Designing a small binder for the RuvC junction endonuclease

RuvC is the bacterial enzyme that cuts Holliday junctions, the four-way DNA crossovers formed during recombination. The version here comes from Candidatus Tagabacteria, and the sequence may be one domain of the protein.

Target sequence: MIILGIDPGFSRLGYAIIDADKGNSKVIDCSCFETSPRLEYSKRLVLVADKVKDLILKHRPQFLAIEKVFFTKNQKTAFQIAEVRGILLYLAASSGITTCEYTPLEVKMALCGYGKATKEQVQKMLKALLNIHFLPKEDDASDALAICLTCASCLPRPR

The site combines helices and loops. Its middle is largely greasy, with target residues Leu111, Cys112, Met125, Leu129 and Leu149. Around that lie polar or charged ones: Lys22, Asn24, Gln121, Lys124 and Asn131. Exposed backbone at Met109 and Ala110 offers further hydrogen bonds.

The binder is a 75-residue miniprotein. Its first helix lays Phe34, Arg35, Leu38, Leu39 and Arg42 on the target, while Phe13 on strand 2 and Leu72 on strand 3 cover Cys112, Tyr114, Gln121 and Met125.

Starting design: GVEARVELPEIGFALEVVPRPEPIPRAELAAARFRARLLIRRYGLEDEVSPYLPPSPDDDDPDADRGFHFRLRPL

Backbone model:
Amino acid sequence: MIILGIDPGFSRLGYAIIDADKGNSKVIDCSCFETSPRLEYSKRLVLVADKVKDLILKHRPQFLAIEKVFFTKNQKTAFQIAEVRGILLYLAASSGITTCEYTPLEVKMALCGYGKATKEQVQKMLKALLNIHFLPKEDDASDALAICLTCASCLPRPR
Amino acid sequence: GVEARVELPEIGFALEVVPRPEPIPRAELAAARFRARLLIRRYGLEDEVSPYLPPSPDDDDPDADRGFHFRLRPL
């Protein structure tokens, strides 16, 4: 069962792909995708859309898992992130992919069993559950891994 | 009572098996079982923990429930 997890940002988008089975979950890929702030906004949106489209084509995920983020008072940033989320939802829907959203609290509950888990505790559990020695240096990429694994823990189990 | 406890110093947690004292949200129980199965595989805990899990991959089935919960405690 292939899950694409995304930590949605405009300038920097974290992504991860895992193959999740009962009793086994493997990291296929995780990284960040950045666009140059020197490009026109619409060209940056095309690059983000094309990157996600390429990930979908290459890995054929059944699920897109997205972290639910509440925006502060920066109106420009809020619109940019909302437009990226719109692209993600469009690409998932047009590709027959089920979309799931999780709050930071839900991620902590799924990975550690309580909502006051520290970042260090989440990171240790993430490494143990995925059986990996190192997390990506980029917080956005490791956050996307956490979103993926949260989705895997919540999915209905077909035969 | 704690029916089983396995300390996992590498990650700073103990995995504990407890009787399920009251209804838990179905998603929370599923996530706890999912974590337990991954930790069993990672650390070879088949003898210590697997007897408390449903034997079927369909462990979200309420009829397969053995009445246990799997929780993490910081060391």

Every structure and every ranking below comes from computation; nothing has been tested at the bench. Each variant is compared with the template, the best design so far.

Arg35Ile/Pro57Tyr scores level with the template, which stays in place. On the binder's helix, Arg35 hydrogen-bonds through its side chain to the backbone of target Met109 and Ala110. Ile35 cannot, and rests on Leu129 and Ser153 instead. In the loop, Tyr57 loses Pro57's contact with target Lys22. The contacts alone don't explain why these losses cost nothing.

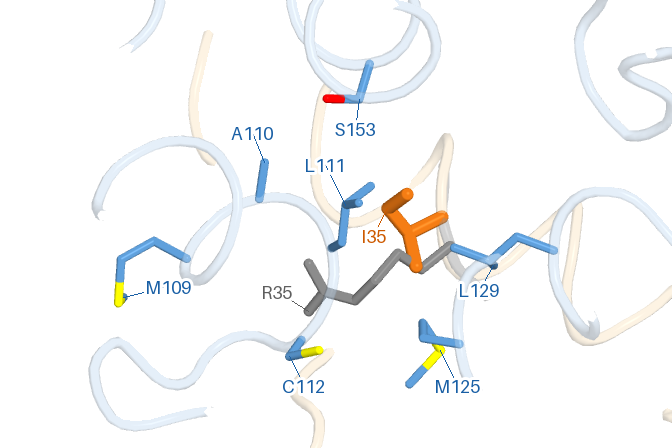
Close-up of Arg35Ile, with the old side chain in gray, the new one in orange and target residues, including Met109, Ala110 and Leu129, in blue. In every panel, a dashed line is a polar contact in that particular model; only those that persist from model to model count as bonds in the text.

Phe13Tyr/Arg35Ile scores far below the template, so neither change is kept. Tyr13 holds on to target Met125 but loses Tyr114 and Gln121, while Ile35 again gives up the hydrogen bonds of Arg35. Since Arg35Ile was level in other company, the added polarity of Tyr13 may be part of the problem, though the pair doesn't prove it.

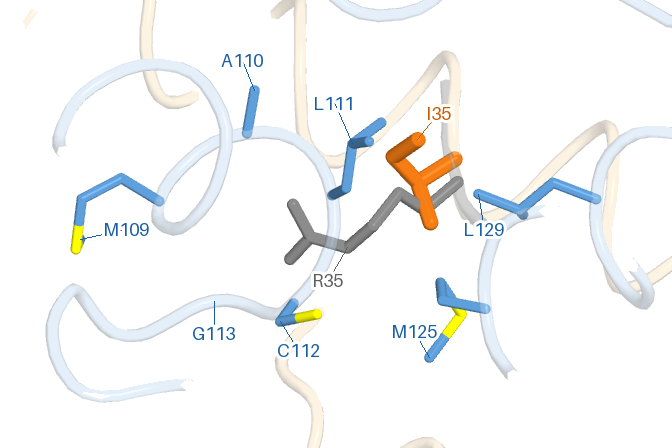
Close-up of Arg35Ile beside target residues Met109, Ala110, Leu111 and Leu129.

Arg35Ile/Tyr43Ser is a far poorer predicted binder, and the template stands. The model finds no reliable placement for this variant, so there are no new contacts to read. Tyr43, further along the helix, only grazes target Ala128 in the template. Serine is much smaller, but the blame can't be divided between the two changes.

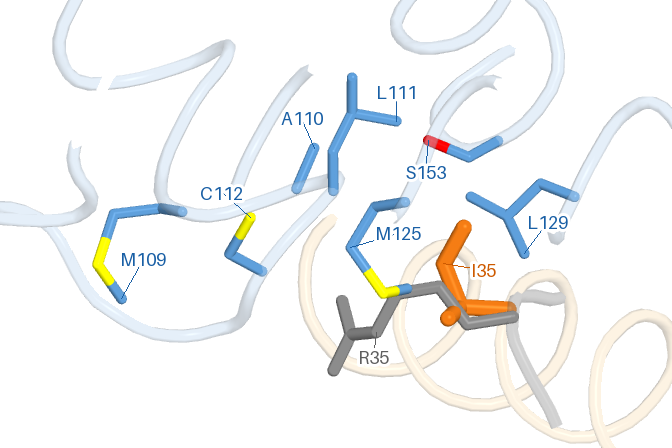
Close-up of Arg35Ile, with target residues Met109, Ala110, Leu129 and Ser153.

Glu28Leu/Pro57Glu comes out even with the template, and nothing is carried forward. Early in the helix, Leu28 settles against target Met109, which Glu28 merely brushed. In the loop, the backbone of residue 57 swaps its hydrogen bond to target Lys22 for one to Arg157. Arg35 loses its bond to the backbone of Met109, so gains and losses may roughly cancel.

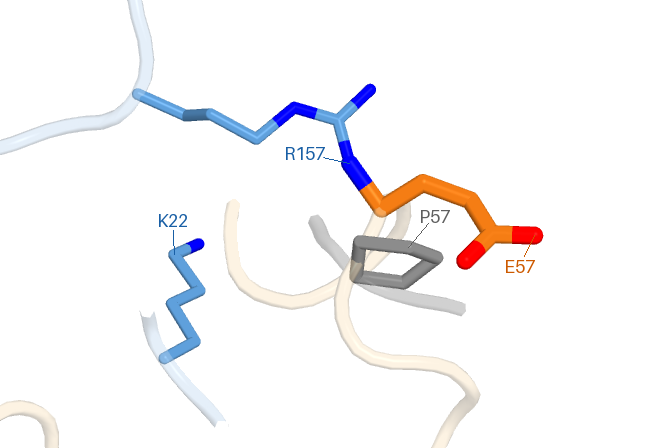
Close-up of Pro57Glu, with target residues Lys22 and Arg157.

Phe34His/Tyr43Phe scores below the template, which is retained. Phe34 sits on the helix against target Leu149, Ala152 and Ser153; His34 keeps the last two and loses Leu149. Phe43 grazes Ala128 just as Tyr43 did. A smaller, more polar ring probably suits this greasy patch less well.

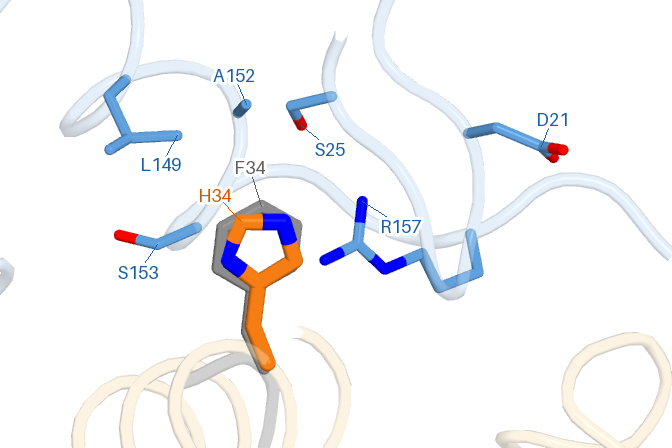
Close-up of Phe34His, with target residues Leu149, Ala152 and Ser153.

With Arg35Leu/Arg41Leu, predicted affinity falls sharply, and both arginines stay. The variant has no dependable modelled position. In the template, Arg35 bonds to the backbone of target Met109 and Ala110, and Arg41 lies against Asn24. Leucine can't form side-chain hydrogen bonds, and two positive charges go at once, which may explain the drop.

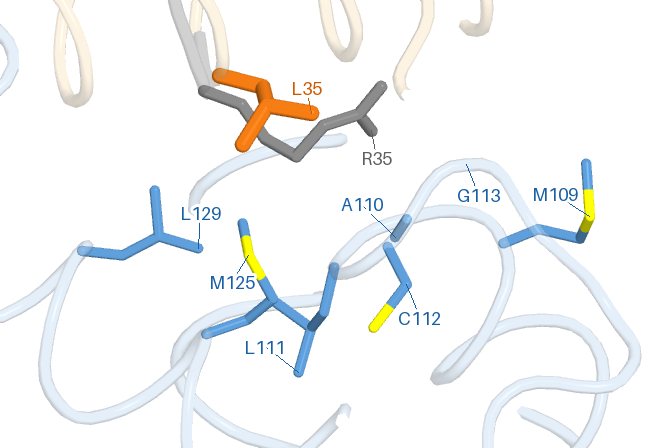
Close-up of Arg35Leu, with target residues Met109, Ala110, Leu111 and Leu129.

Phe13Leu/Leu72Phe is disfavored by the calculation, and the template is unchanged. On strand 2, Leu13 still meets target Tyr114 but loses Gln121 and Met125. On strand 3, Phe72 touches Cys112 and Met125, as Leu72 did. The smaller side chain at 13 plausibly covers less of the target, but the two changes aren't separated.

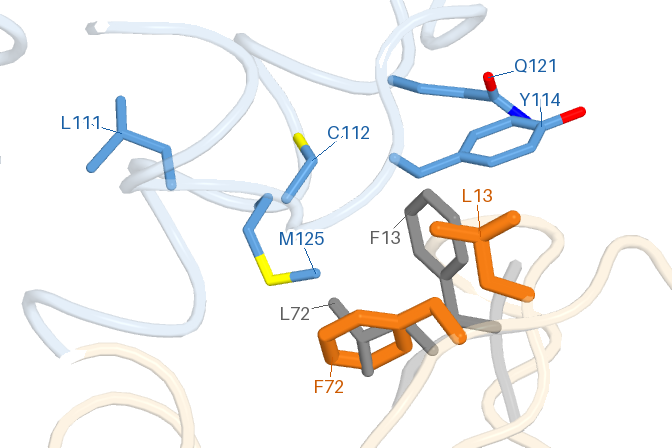
Close-up of Phe13Leu and Leu72Phe, with target residues Cys112, Tyr114, Gln121 and Met125.

Phe13Met/Glu28Ile ranks about equal to the template, so the template remains. Met13 makes only slight contact with target Cys112, where Phe13 reached Tyr114, Gln121 and Met125. Ile28 still just skims Met109. On contacts alone this should look weaker, and they don't show what makes up the difference.

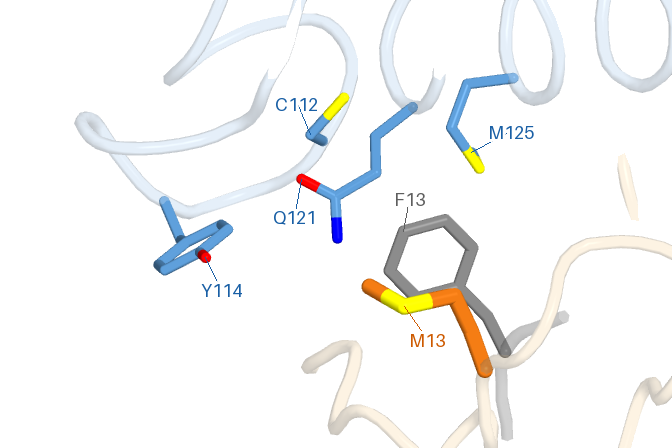
Close-up of Phe13Met, with target residues Cys112, Tyr114, Gln121 and Met125.

Leu39Arg/Arg42Lys scores far below the template, and neither change survives. No trustworthy placement emerges. Leu39 rests on target Leu129 from the middle of the helix, and a charged arginine is likely a poor match for that greasy neighbor. Arg42 hydrogen-bonds to Asn131; lysine keeps the charge but not the shape, and its share of the loss is unknown.

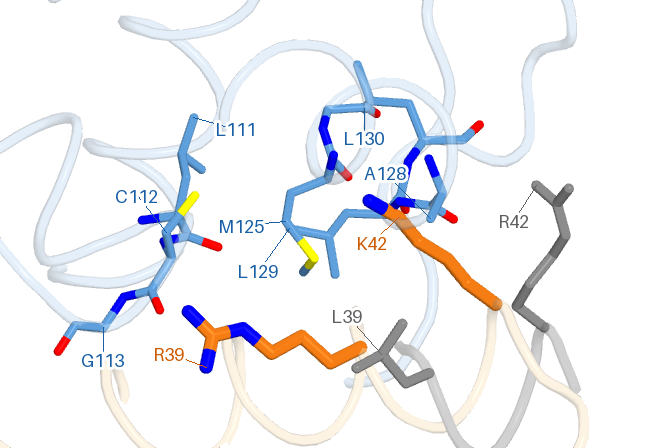
Close-up of Arg42Lys and Leu39Arg laid onto the earlier design's pose, with target residues Met125, Ala128 and Leu129.

Arg35Asp/Pro57Met makes the modelled interaction much weaker, and the template holds. Again the prediction gives no settled arrangement. Asp35 is short and negative where Arg35 was long and positive, so it probably can't replace the bonds to the backbone of target Met109 and Ala110. Met57 replaces a proline whose backbone bonds to Lys22; its effect can't be told apart.

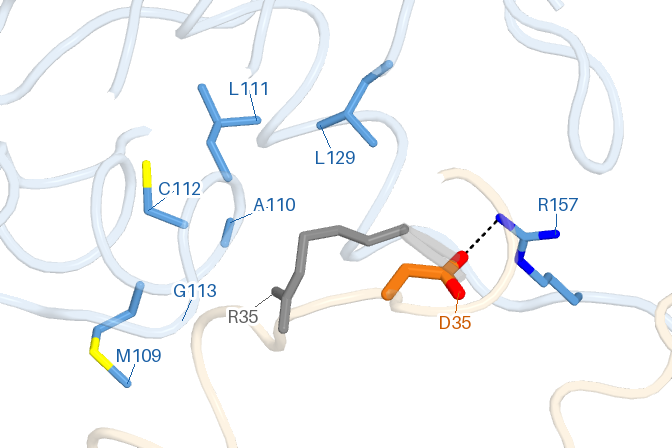
Close-up of Arg35Asp, with target residues Met109, Ala110, Leu111 and Leu129.

Phe34Leu/Asp59Glu is a poorer predicted binder, so Phe34 and Asp59 remain. Leu34 keeps target Ala152 and Ser153 but, like His34, loses Leu149. Glu59 has no lasting contact where loop residue Asp59 brushed Lys22. Arg41 gains a hydrogen bond to Asn24, yet the total still falls, perhaps because leucine is smaller than phenylalanine and lacks its ring.

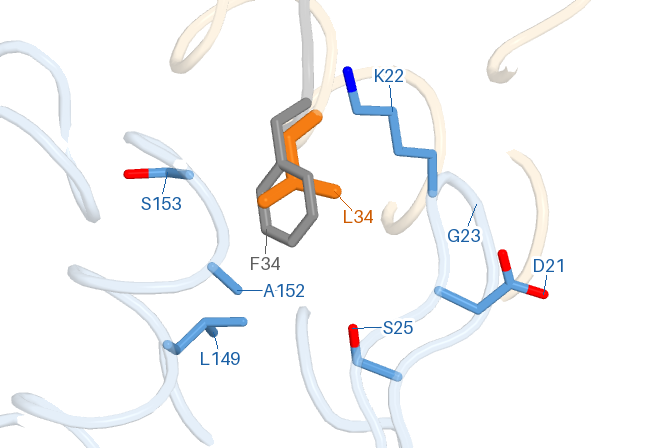
Close-up of Phe34Leu, with target residues Leu149, Ala152 and Ser153.

Glu28Gln/Leu39Ile lowers the predicted affinity, and the template stays as it is. Ile39 still rests on target Leu129 and Gln28 still grazes Met109. The one recorded loss is elsewhere, where binder Ile11 lets go of Lys124. That is thin evidence, and the contacts leave the result largely unexplained.

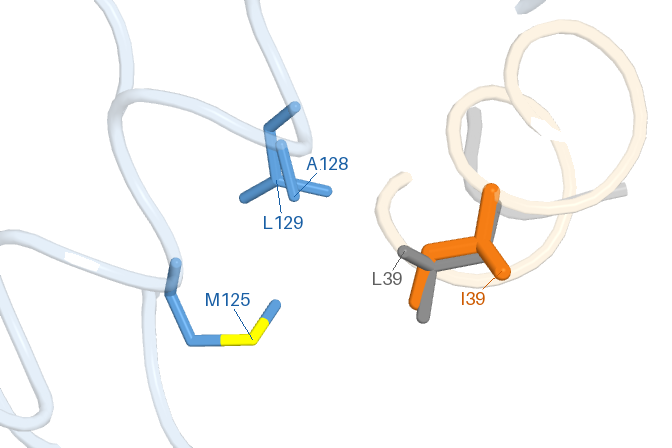
Close-up of Leu39Ile, with target residues Met125, Ala128 and Leu129.

Leu38Ile/Leu72Thr scores above the template and becomes the new one, with both changes carried forward. Ile38 keeps target Leu129 while giving up Gly23 and Asn24. On strand 3, the Thr72 side chain hydrogen-bonds to the backbone of Cys112 and still touches Met125. Leucine can't make such a bond, which may help, though the two changes arrive together. Phe13 and Arg35 also now reach Cys112.

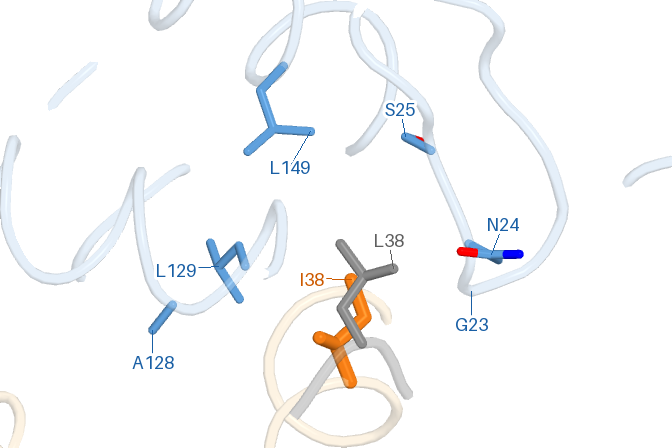
Close-up of Leu38Ile, with target residues Gly23, Asn24 and Leu129.

Arg35Met/Arg42Gln falls far below the new template, which keeps both arginines. Met35 touches target Cys112, Met125 and Leu129 but has no hydrogen bond to the backbone of Met109 or Ala110. Gln42 bonds to the backbone of Ala128 and loses Asn131. Both replacements are uncharged, and that loss of positive charge and bonding may matter more than the greasy contact Met35 gains.

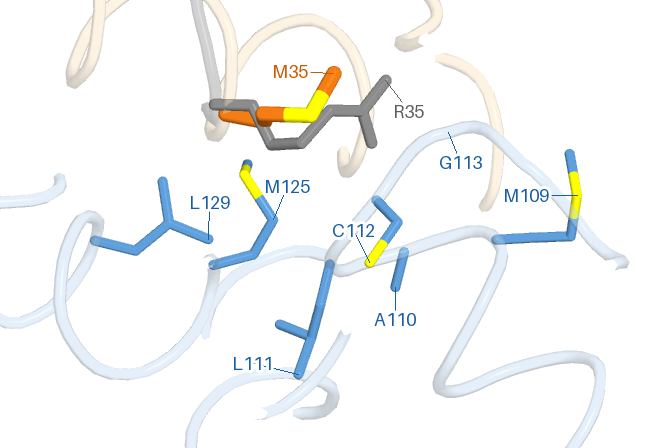
Close-up of Arg35Met, with target residues Met109, Ala110, Cys112, Met125 and Leu129.

Leu39Tyr/Thr72Phe is strongly disfavored by the calculation, so Leu39 and Thr72 stay. The variant can't be placed with any confidence. In the template, Leu39 rests on target Met125 and Leu129, and tyrosine is bulkier and more polar. Phe72 can't replace the side-chain hydrogen bond of Thr72 to the backbone of Cys112. Either change could be responsible.

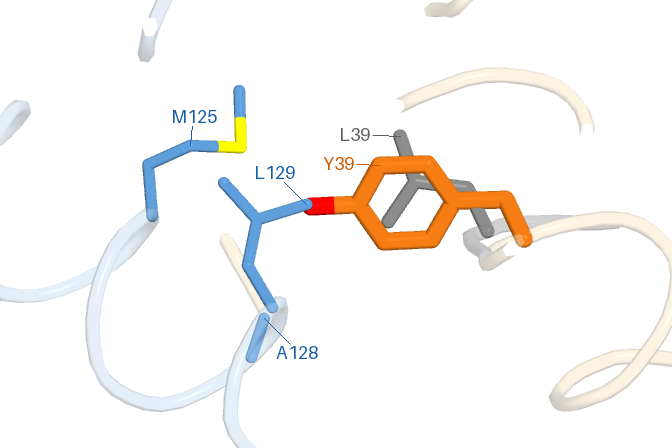
Close-up of Leu39Tyr, with target residues Met125, Ala128 and Leu129.

Phe13Trp/Ala30Arg is a better predicted binder than the template and takes its place, both changes included. Trp13 keeps target Cys112, Gln121 and Met125, adds Tyr114 and Ala117, and hydrogen-bonds to the backbone of Gln121. On the helix, Ala30 barely met Ser153; Arg30 reaches Cys154, Leu155 and Pro156 and bonds to the backbone of Cys154. Two larger side chains that can each form hydrogen bonds plausibly help, but their shares are unknown.

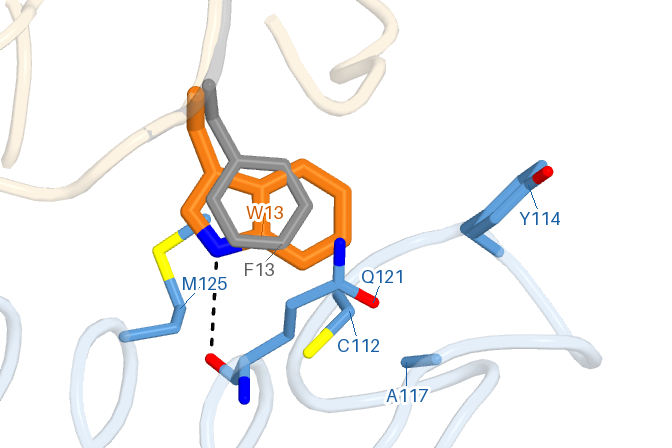
Close-up of Phe13Trp, with target residues Cys112, Tyr114, Ala117, Gln121 and Met125.

Arg30Asn/Arg35Leu drops far below the template, and both arginines remain. Asn30 is shorter and uncharged, and has no stable contact with the target. Leu35 touches Leu111, Cys112, Met125 and Leu129 but loses the bond to the backbone of Ala110. Once more, greasy contact at 35 doesn't appear to make up for the missing arginine, although the loss at 30 may contribute.

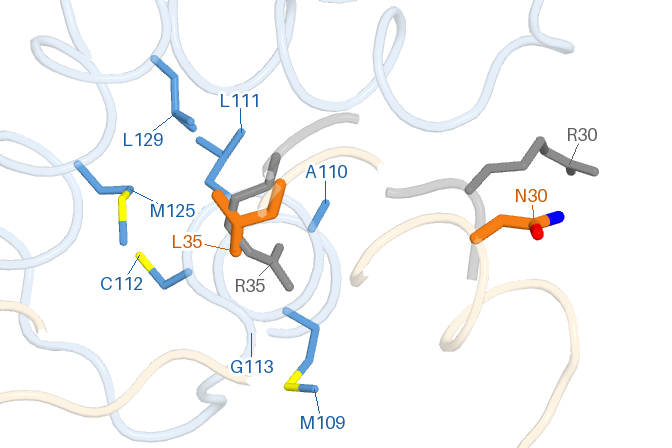
Close-up of Arg35Leu and Arg30Asn, with target residues Ala110, Leu111, Cys112 and Leu129.

Ile11Phe/Phe34Tyr scores below the template, which is kept. Loop residue Phe11 stays on target Ala128, as Ile11 did. Tyr34 retains Leu149, Ala152 and Ser153, and adds Arg157 and a hydrogen bond to Ser25. Ala27 loses Cys154, but on balance the contacts look richer, so they don't account for the lower rank.

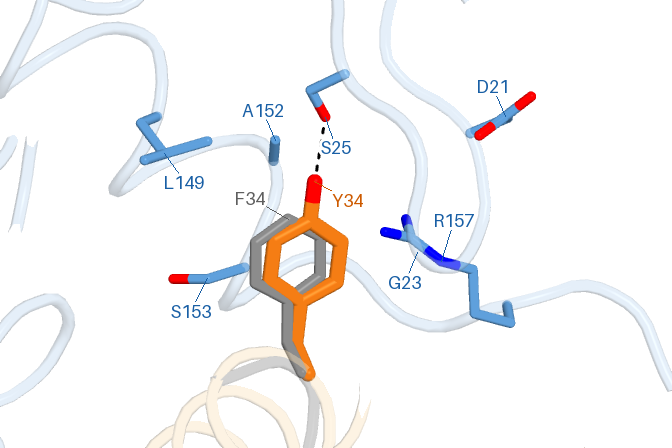
Close-up of Phe34Tyr, with target residues Ser25, Leu149, Ala152, Ser153 and Arg157.

The best design therefore carries Phe13Trp, Ala30Arg, Leu38Ile and Leu72Thr. It ranks far above the starting design, and its interface is modelled with confidence.

Final design: GVEARVELPEIGWALEVVPRPEPIPRAELRAARFRARILIRRYGLEDEVSPYLPPSPDDDDPDADRGFHFRTRPL

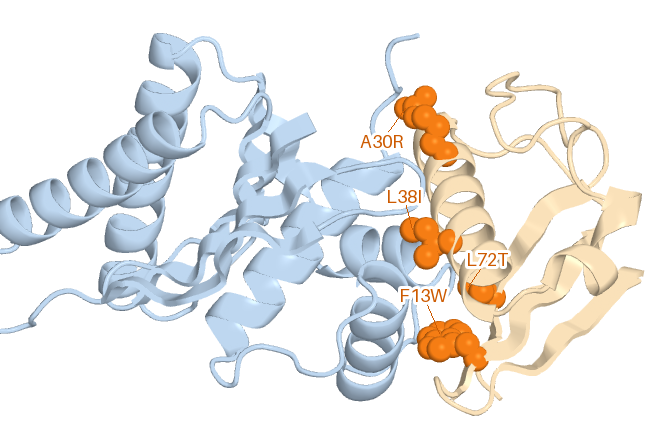
The whole final complex, with the target in pale blue, the binder in pale orange and the side chains that differ from the start as orange spheres.

What does this target want from a binder? The predictions favor a greasy core with hydrogen bonds around it. Position 34 calls for phenylalanine against target Leu149, Ala152 and Ser153: histidine, leucine and tyrosine all come with lower ranks. Position 39 calls for leucine against Met125 and Leu129, since isoleucine, arginine and tyrosine all accompany losses. Position 38 accepts isoleucine against Leu129.

At position 13, a broad aromatic that can also hydrogen-bond looks best. Tryptophan is in the better design, methionine comes out level, and leucine and tyrosine appear in poorer ones. Threonine at 72 suits the backbone of Cys112, whereas phenylalanine there appears only in lower-ranked variants.

Arginine is the safest choice at 35, near the backbone of Ala110, and at 42, beside Asn131. Isoleucine at 35 breaks even once, but every other variant at either position ranks far lower. Arginine at 30 fits the stretch from Cys154 to Pro156. Loop position 57 looks more forgiving, with tyrosine and glutamate both in level variants.

The things to avoid are charge at 39, an acid at 35, and trading the helix's arginines for greasy side chains. Because every variant changes two residues, these remain leanings rather than rules; single changes would be the way to separate them.